The target is 3-hydroxyacyl-[acyl-carrier-protein] dehydratase FabZ from Vibrio atlanticus.

Target sequence: MTTEQTTMNITEIQELLPHRYPFLMVDRVTSFEKEKTLTAIKNVSVNEPQFTGHFPQLPVFPGVLILEAMAQATGLLAFKSFGAPSGNELYYFASVDKAKFRKPVVPGDQLVIEVEFLKERRGIASFNGVAKVDGVVVCSAELKCARREF

Starting minibinder: SEYAEKIKRRIERIANRLFPLIFKIVGLQPDLGEKDAVKAHFIINRYYALKRLAERSDDLEKVEKEFEKLFKEAEELYKEFIKEKKELENQ

Predicted starting complex, target first:
């Protein structure tokens, strides 16, 4: 009986993703099922650099960074399932569709990011993505990512 | 080589100018709409894809060209965001 690894710590994440401070948006992978699903978390802290800007009274975690967190989770799912990009291959977003931001995310929240692999055709992988705080959906989107020779 | 090192330094200069601009775009995005979040996301995603490729690629001239294009796109998006924010403030 073979047991597959279902979690990843930050060191393992950094081995697969090129993102670094301040735009590495996945702190931990909490569950993984090859070619199917991945769940990750992002802890939102008041000490993050994007909060030094225009939100002195009411810091709000930018929706663009929620999308970045989903994208990074899809990359981890794809790389763990199908292998990481090699050589001059690029893995990047082809499209984001039906993005909906339902509730603000603030310091103290933990984003639980759930991504589901749907299909792949000709190097384009399609995913559903949902982000939750305290079990409540705060963002959802459909994501397509591509592998291309640079 | 000396030639490759010159291109790497130019790429680094572009990336260093682009990074603060990305922060400005991210800071404005919560005041704007869902389509703006998607646009800003593509800038960030491309930035890191290109940074990683700059460490790997044998074609640094192509990487530099793509960074220059990304910088122009980020400038245009920033101007669009500033304009959109001002329009919302006048409502």
């Amino acid at each position: 009986m073979t047991t597959e690894q279902t979690t990843m710590n930050i060191t393992e994440i950094q081995e697969l993703l090129p993102h670094r401070y301040p735009f590495l948006m996945v702190d931990r992978v909490t569950s993984f099922e090859k070619e199917k699903t991945l769940t990750a978390i992002k802890n939102v802290s008041v000490n993050e650099p994007q909060f030094t800007g225009h939100f002195p009274q009411l810091p709000v975690f930018p929706g663009v960074l929620i999308l970045e967190a989903m994208a990074q989770a899809t990359g981890l799912l794809a790389f763990k399932s199908f292998g990481a990009p090699s050589g001059n291959e690029l893995y990047y977003f082809a499209s984001v569709d039906k993005a909906k931001f339902r509730k603000p995310v603030v310091p103290g929240d933990q984003l639980v990011i759930e991504v589901e692999f749907l299909k792949e055709r000709r190097g384009i992988a399609s995913f559903n993505g949902v982000a939750k705080v305290d079990g409540v959906v705060v963002c959802s989107a459909e994501l397509k990512c591509a592998r291309r020779e640079f | 080589s000396e030639y490759a090192e010159k291109i790497k330094r130019r790429i680094e200069r572009i990336a260093n100018r682009l990074f603060p601009l990305i922060f400005k775009i991210v800071g404005l995005q919560p005041d704007l709409g869902e389509k703006d979040a998607v646009k800003a996301h593509f800038i960030i995603n491309r930035y890191y894809a290109l940074k990683r490729l700059a460490e790997r690629s044998d074609d640094l001239e192509k990487v530099e060209k793509e960074f220059e294009k990304l910088f122009k796109e980020a400038e245009e998006l920033y101007k669009e965001f500033i304009k959109e924010k001002k329009e919302l403030e006048n409502q």

Every structure and binding outcome here comes from prediction, not measurement.

Trial 1 makes the substitution N45L in helix 2 of the starting binder, our first template. After N45L, the predicted affinity for the target is lower. N45 only grazes the target's E68, Y92 and F93, whereas leucine leans toward L90 and Y92, and nearby binder contacts with the target's V64 and L67 lapse. A hydrophobic side chain may be a poor match so near a charged residue. The template stays.

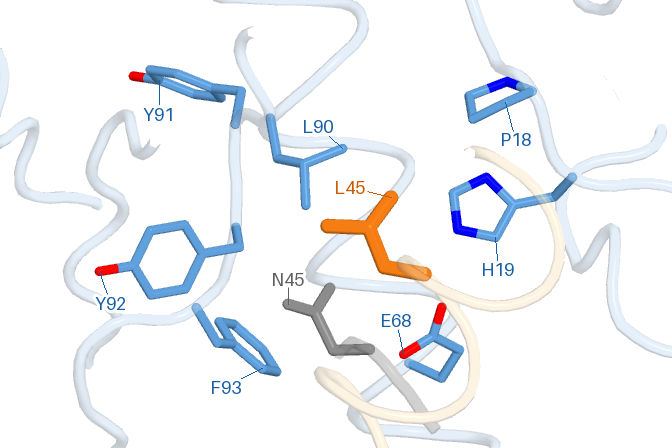
N45L near the target's E68, L90, Y92 and F93, with the old side chain gray, the new one orange and target residues blue. Each close-up shows one of several predicted models, with close polar atoms joined by dashes; the text counts only contacts that most of the models share.

Trial 2 combines E34F and H41A in helix 2. Under this pair, the computed affinity hardly moves, and neither is kept. F34 lies against the target's A99 and F101 but lacks glutamate's hydrogen bond to the F101 backbone. A41 touches the target's F93, giving up histidine's contact with L67 and hydrogen bond to E68. New nonpolar contacts may offset the lost bonds.

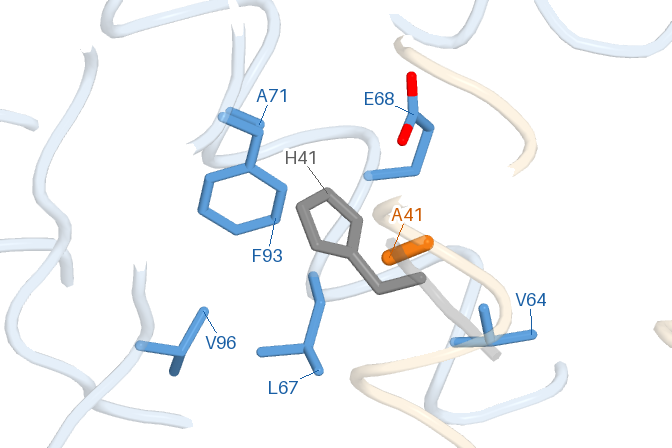
H41A among the target's L67, E68 and F93.

Trial 3 makes P30V in helix 1. With P30V, the design likely ranks above the template as a binder. Proline touches the target's F55 and P62, while valine retains only P62, so the contacts do not explain the gain. Perhaps removing proline's rigid ring lets the helix settle more comfortably. P30V joins the template.

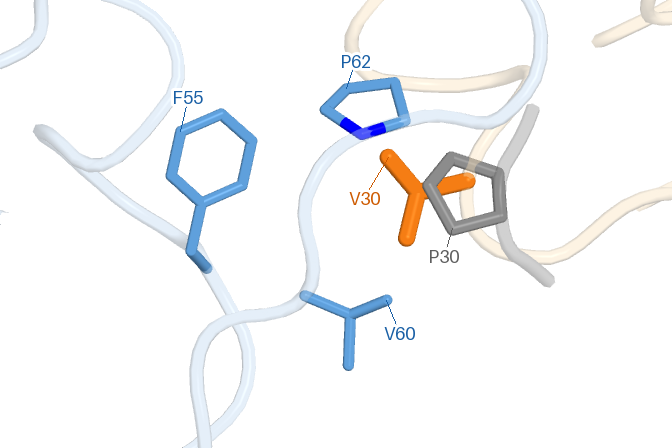
P30V beside the target's F55, V60 and P62.

Trial 4 pairs V30D with E34M. After these substitutions, the modelled affinity is lower. D30 still meets the target's P62, but sets a charge against a nonpolar ring. M34 runs along the target's A99, K100 and F101 without the backbone hydrogen bond. Either change could be responsible, and both are dropped.

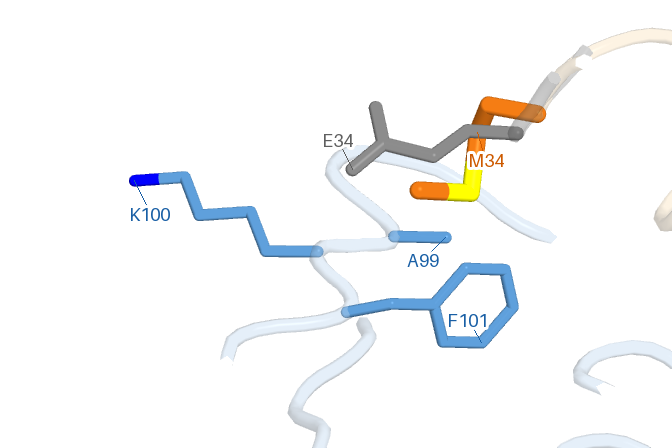
E34M alongside the target's A99, K100 and F101.

Trial 5 introduces Q29F in helix 1 and A40Y in helix 2. Under these substitutions, the predicted affinity moves sharply downward. Both positions still touch the target's V64, but phenylalanine cannot reproduce glutamine's hydrogen bond to its backbone. The binder's V26 also loses the target's P62 and V64, suggesting that the large rings push helix 1 away. The template is unchanged.

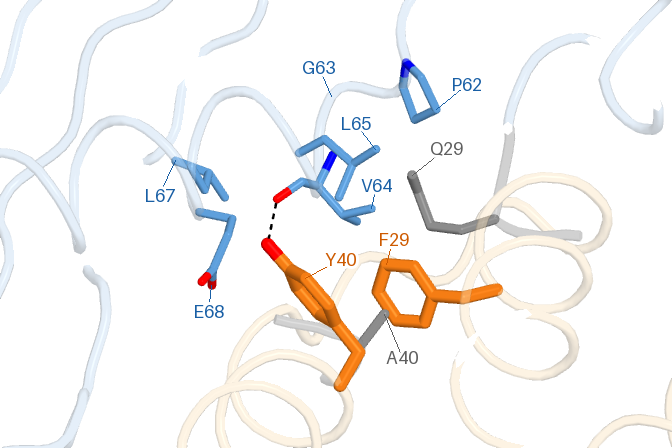
Q29F and A40Y around the target's P62, G63 and V64.

Trial 6 makes V38S in helix 2. With V38S, the design is expected to rank below the template, so valine stays. Valine rests against the target's V96, whereas serine only brushes F93, S95 and V96. The small polar side chain probably covers this largely hydrophobic strand less well.

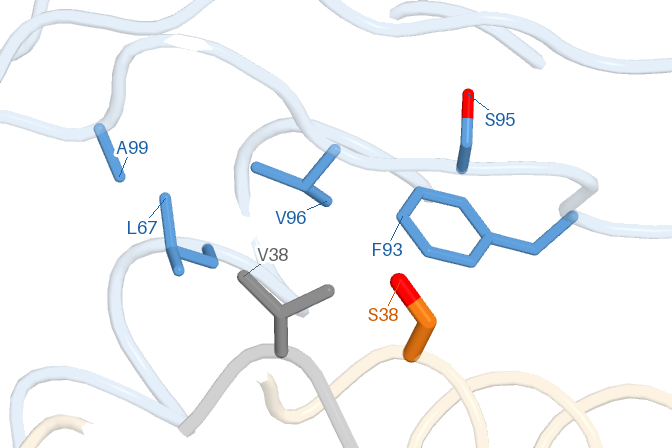
V38S facing the target's F93, S95 and V96.

Trial 7 makes A40M alone. After A40M, the computed affinity is far lower, and alanine remains. Methionine touches the target's V64 just as alanine does, but the binder's Q29 loses its hydrogen bond to the V64 backbone. Together with trial 5, this suggests that binder position 40 must be small for its neighbours to reach the target.

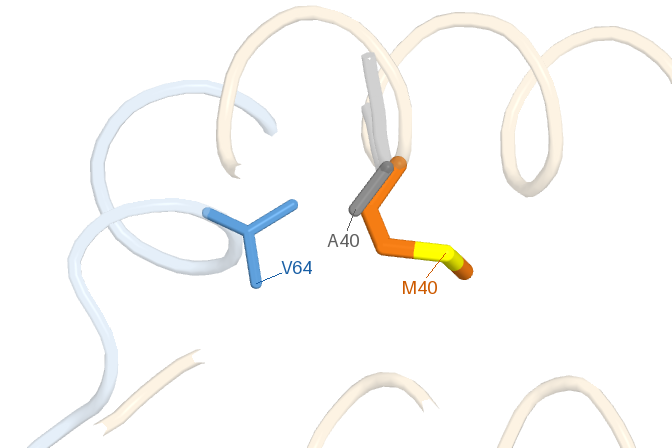
A40M next to the target's V64.

Trial 8 combines G27K in helix 1 with H41F. Under this pair, the predicted affinity moves upward. Glycine has no lasting contact, while K27 hydrogen-bonds to the side chain and backbone of the target's T52. F41 gives up histidine's hydrogen bond to the target's E68 but occupies a mostly hydrophobic pocket formed by L67, E68, A71, F93 and V96. Both changes plausibly help, though their shares cannot be separated. Both enter the template.

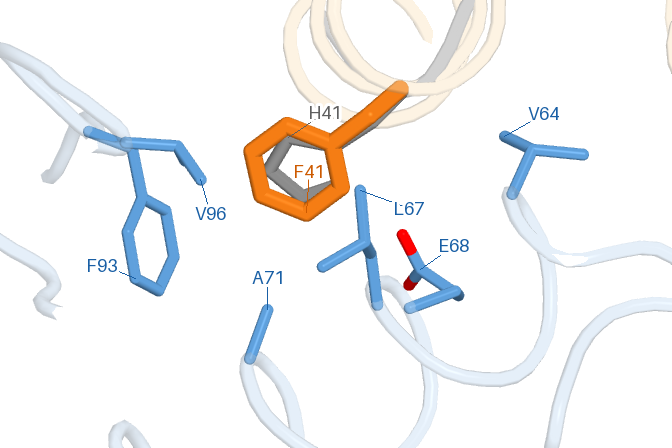
H41F among the target's L67, E68, A71, F93 and V96.

Trial 9 makes F19I in helix 1. With F19I, the design likely ranks alongside the template. Isoleucine covers the target's P22 and F23 as phenylalanine does, so this patch seems to accept a nonpolar partner with or without a ring. The template keeps F19.

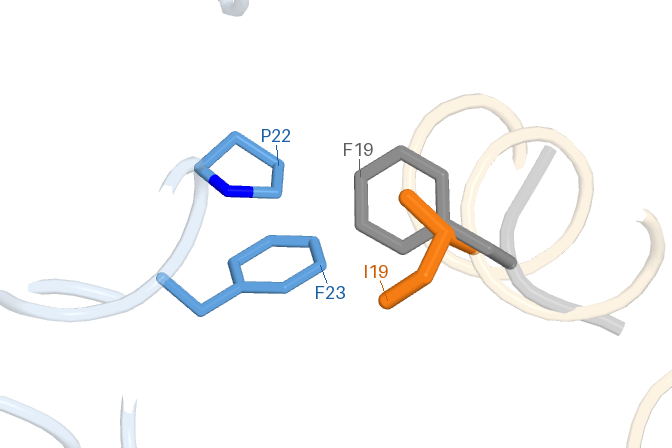
F19I against the target's P22 and F23.

Trial 10 pairs E34K with S57T, in the loop after helix 2. After these substitutions, the modelled affinity is lower, and neither is retained. Threonine preserves serine's hydrogen bond to the target's N88. Lysine loses glutamate's hold on the target's F101 and finds no stable partner. The charge reversal is therefore the likelier cause, although it is not tested alone.

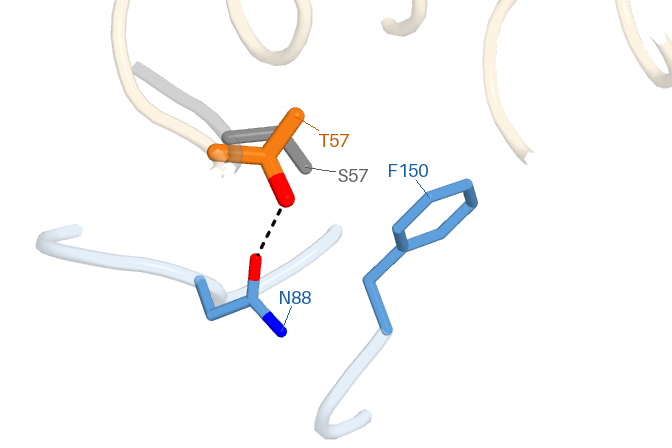
S57T near the target's N88 and F150.

Trial 11 makes F23M in the binder's helix 1. Under F23M, the expected affinity stays about level. Methionine still reaches the target's own F23, along with P49 and Q50, though it loses P22. A flexible nonpolar chain apparently serves about as well as the ring. The template keeps phenylalanine.

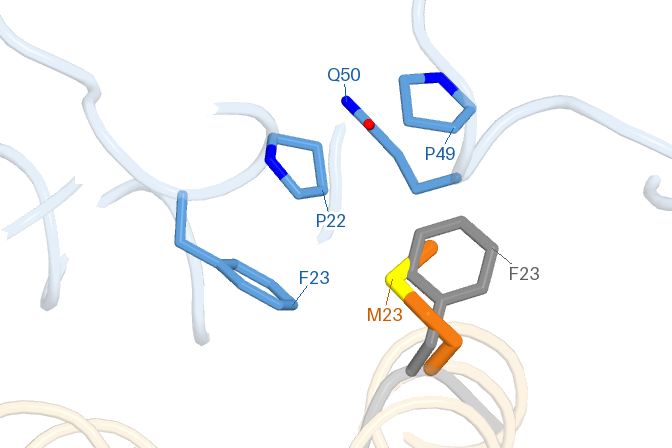
The binder's F23M beside the target's P22, F23, P49 and Q50.

Trial 12 makes F41W. With F41W, the design is predicted to rank far below the template. Tryptophan keeps phenylalanine's pocket contacts, reaches the target's V64 and adds a hydrogen bond to E68. However, the binder's neighbouring F42 loses the target's F93 and A94. The larger ring probably overfills the pocket, showing that extra contacts need not mean a better fit. F41 stays.

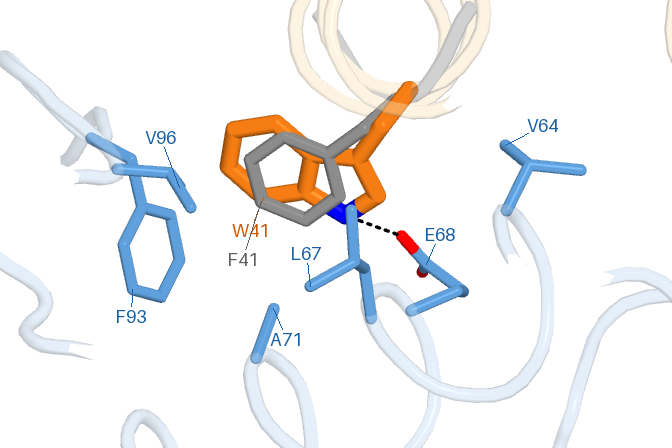
F41W among the target's V64, L67, E68, A71, F93 and V96.

Trial 13 combines V38A with E66L in helix 3. After this pair, the computed affinity is much lower, and both are discarded. L66 touches the target's F150 as glutamate does. A38 no longer reaches the target's V96, while the binder's Q29 loses its bond to target G63 and its F42 loses target A94. The parallel with V38S points toward the missing valine, though E66L may contribute.

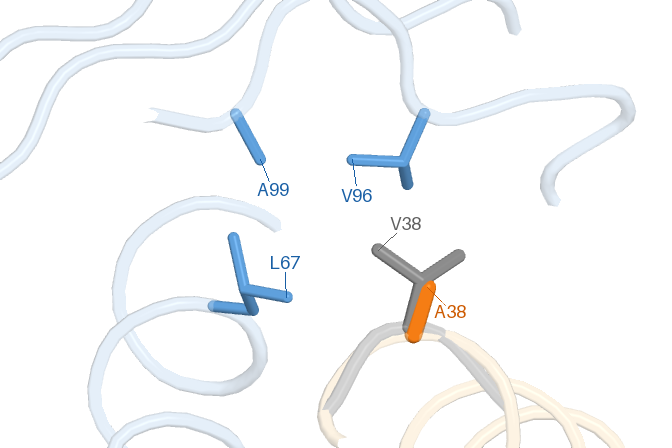
V38A near the target's L67, V96 and A99.

Trial 14 makes L53F in helix 2. Under L53F, the predicted affinity moves downward. Leucine nestles among the target's N88, L90 and F150, while phenylalanine misses L90. The binder's S57 and V63 also lose their respective target partners, N88 and F150, so the ring seems to disturb this whole corner. Leucine is retained.

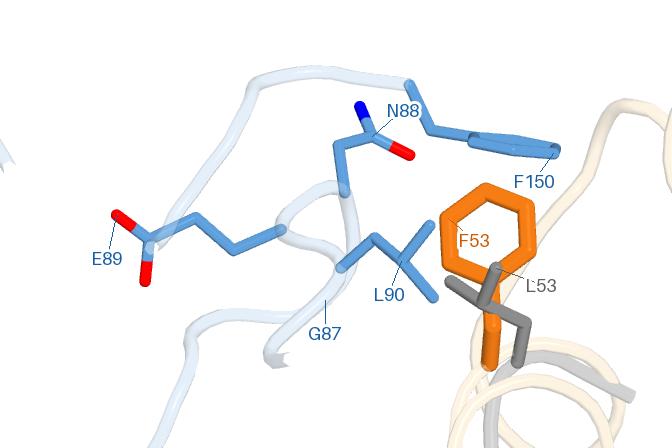
L53F beside the target's N88, L90 and F150.

Trial 15 makes N45E. With N45E, the design likely ranks above the template. In the template, N45 hydrogen-bonds to the target's E68 and touches F93. Glutamate touches both and bonds instead to the target's H19, while the binder's Y48 gains a bond to the backbone of target R20. These interactions apparently outweigh the nearby like charge of E68, consistent with the polar preference suggested by trial 1. N45E is carried forward.

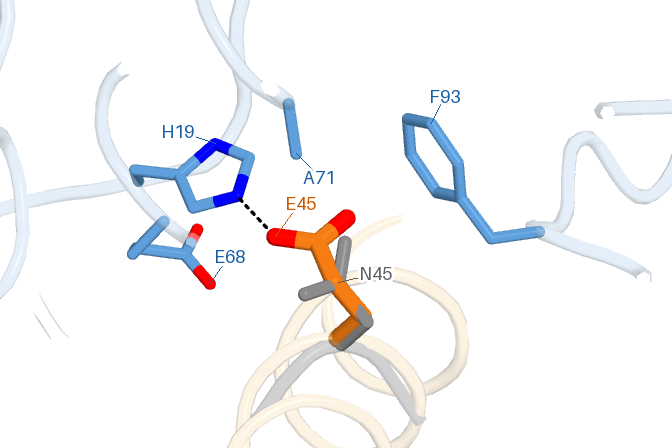
N45E among the target's H19, E68 and F93.

Trial 16 pairs F19L with F41M. After these substitutions, the modelled affinity is about the same. L19 keeps the target's P22 and F23, and M41 meets the same pocket residues as phenylalanine. Hydrogen bonds from the binder's Q29 and E34 to the target's G63 and F101 lapse without a clear net cost. Both substituted sites seem to tolerate similar hydrophobic bulk. The template stands.

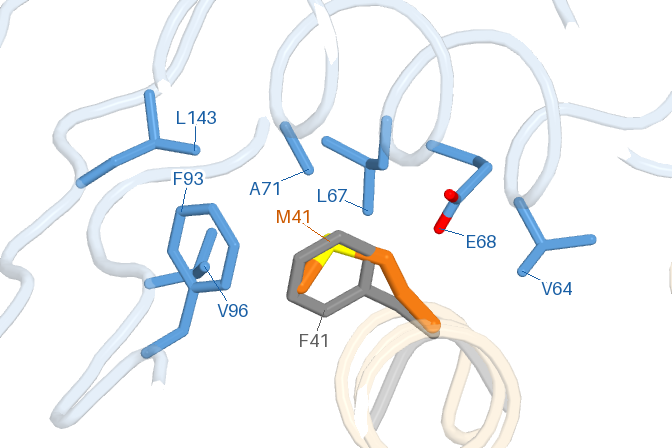
F41M among the target's L67, E68, A71, F93 and V96.

The best design is that of trial 15, carrying G27K, P30V, H41F and N45E. It is predicted to bind far better than the starting binder, and its interface is modelled with confidence.

Final sequence: SEYAEKIKRRIERIANRLFPLIFKIVKLQVDLGEKDAVKAFFIIERYYALKRLAERSDDLEKVEKEFEKLFKEAEELYKEFIKEKKELENQ

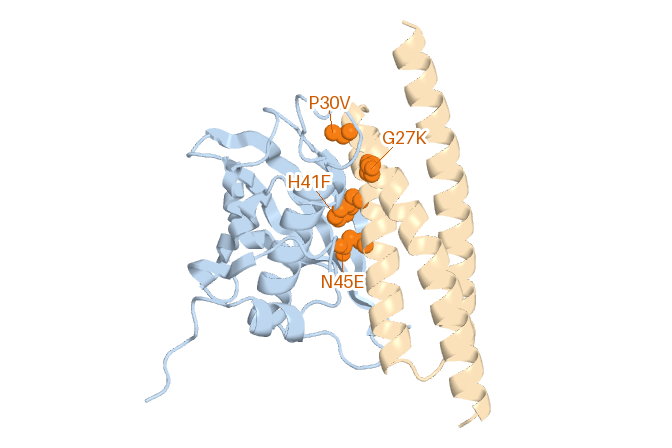
The final complex, with the target pale blue, the binder pale orange and side chains that differ from the start as orange spheres.

The predictions favor a binder with a carefully sized hydrophobic centre. Position 41 suits phenylalanine, or apparently methionine, in the pocket between the target's L67, A71, F93 and V96. Valine at 38 covers the target's V96, alanine at 40 leaves room for its V64, and leucine at 53 fits beside its L90 and F150. Binder positions 19 and 23 accept the alternative nonpolar side chains tried, and valine is preferred to proline at 30.

Around that centre, the predictions favor polar side chains with defined partners: binder E45 with target H19, binder Q29 with the target's G63 and V64 backbone and, less certainly, binder K27 and E34 with target T52 and F101. They disfavor extra bulk at binder positions 40 and 53, tryptophan at 41, smaller residues at 38 and leucine at 45. Aspartate at 30, phenylalanine at 29 and lysine at 34 are also suspect, though each appears only in a pair of substitutions.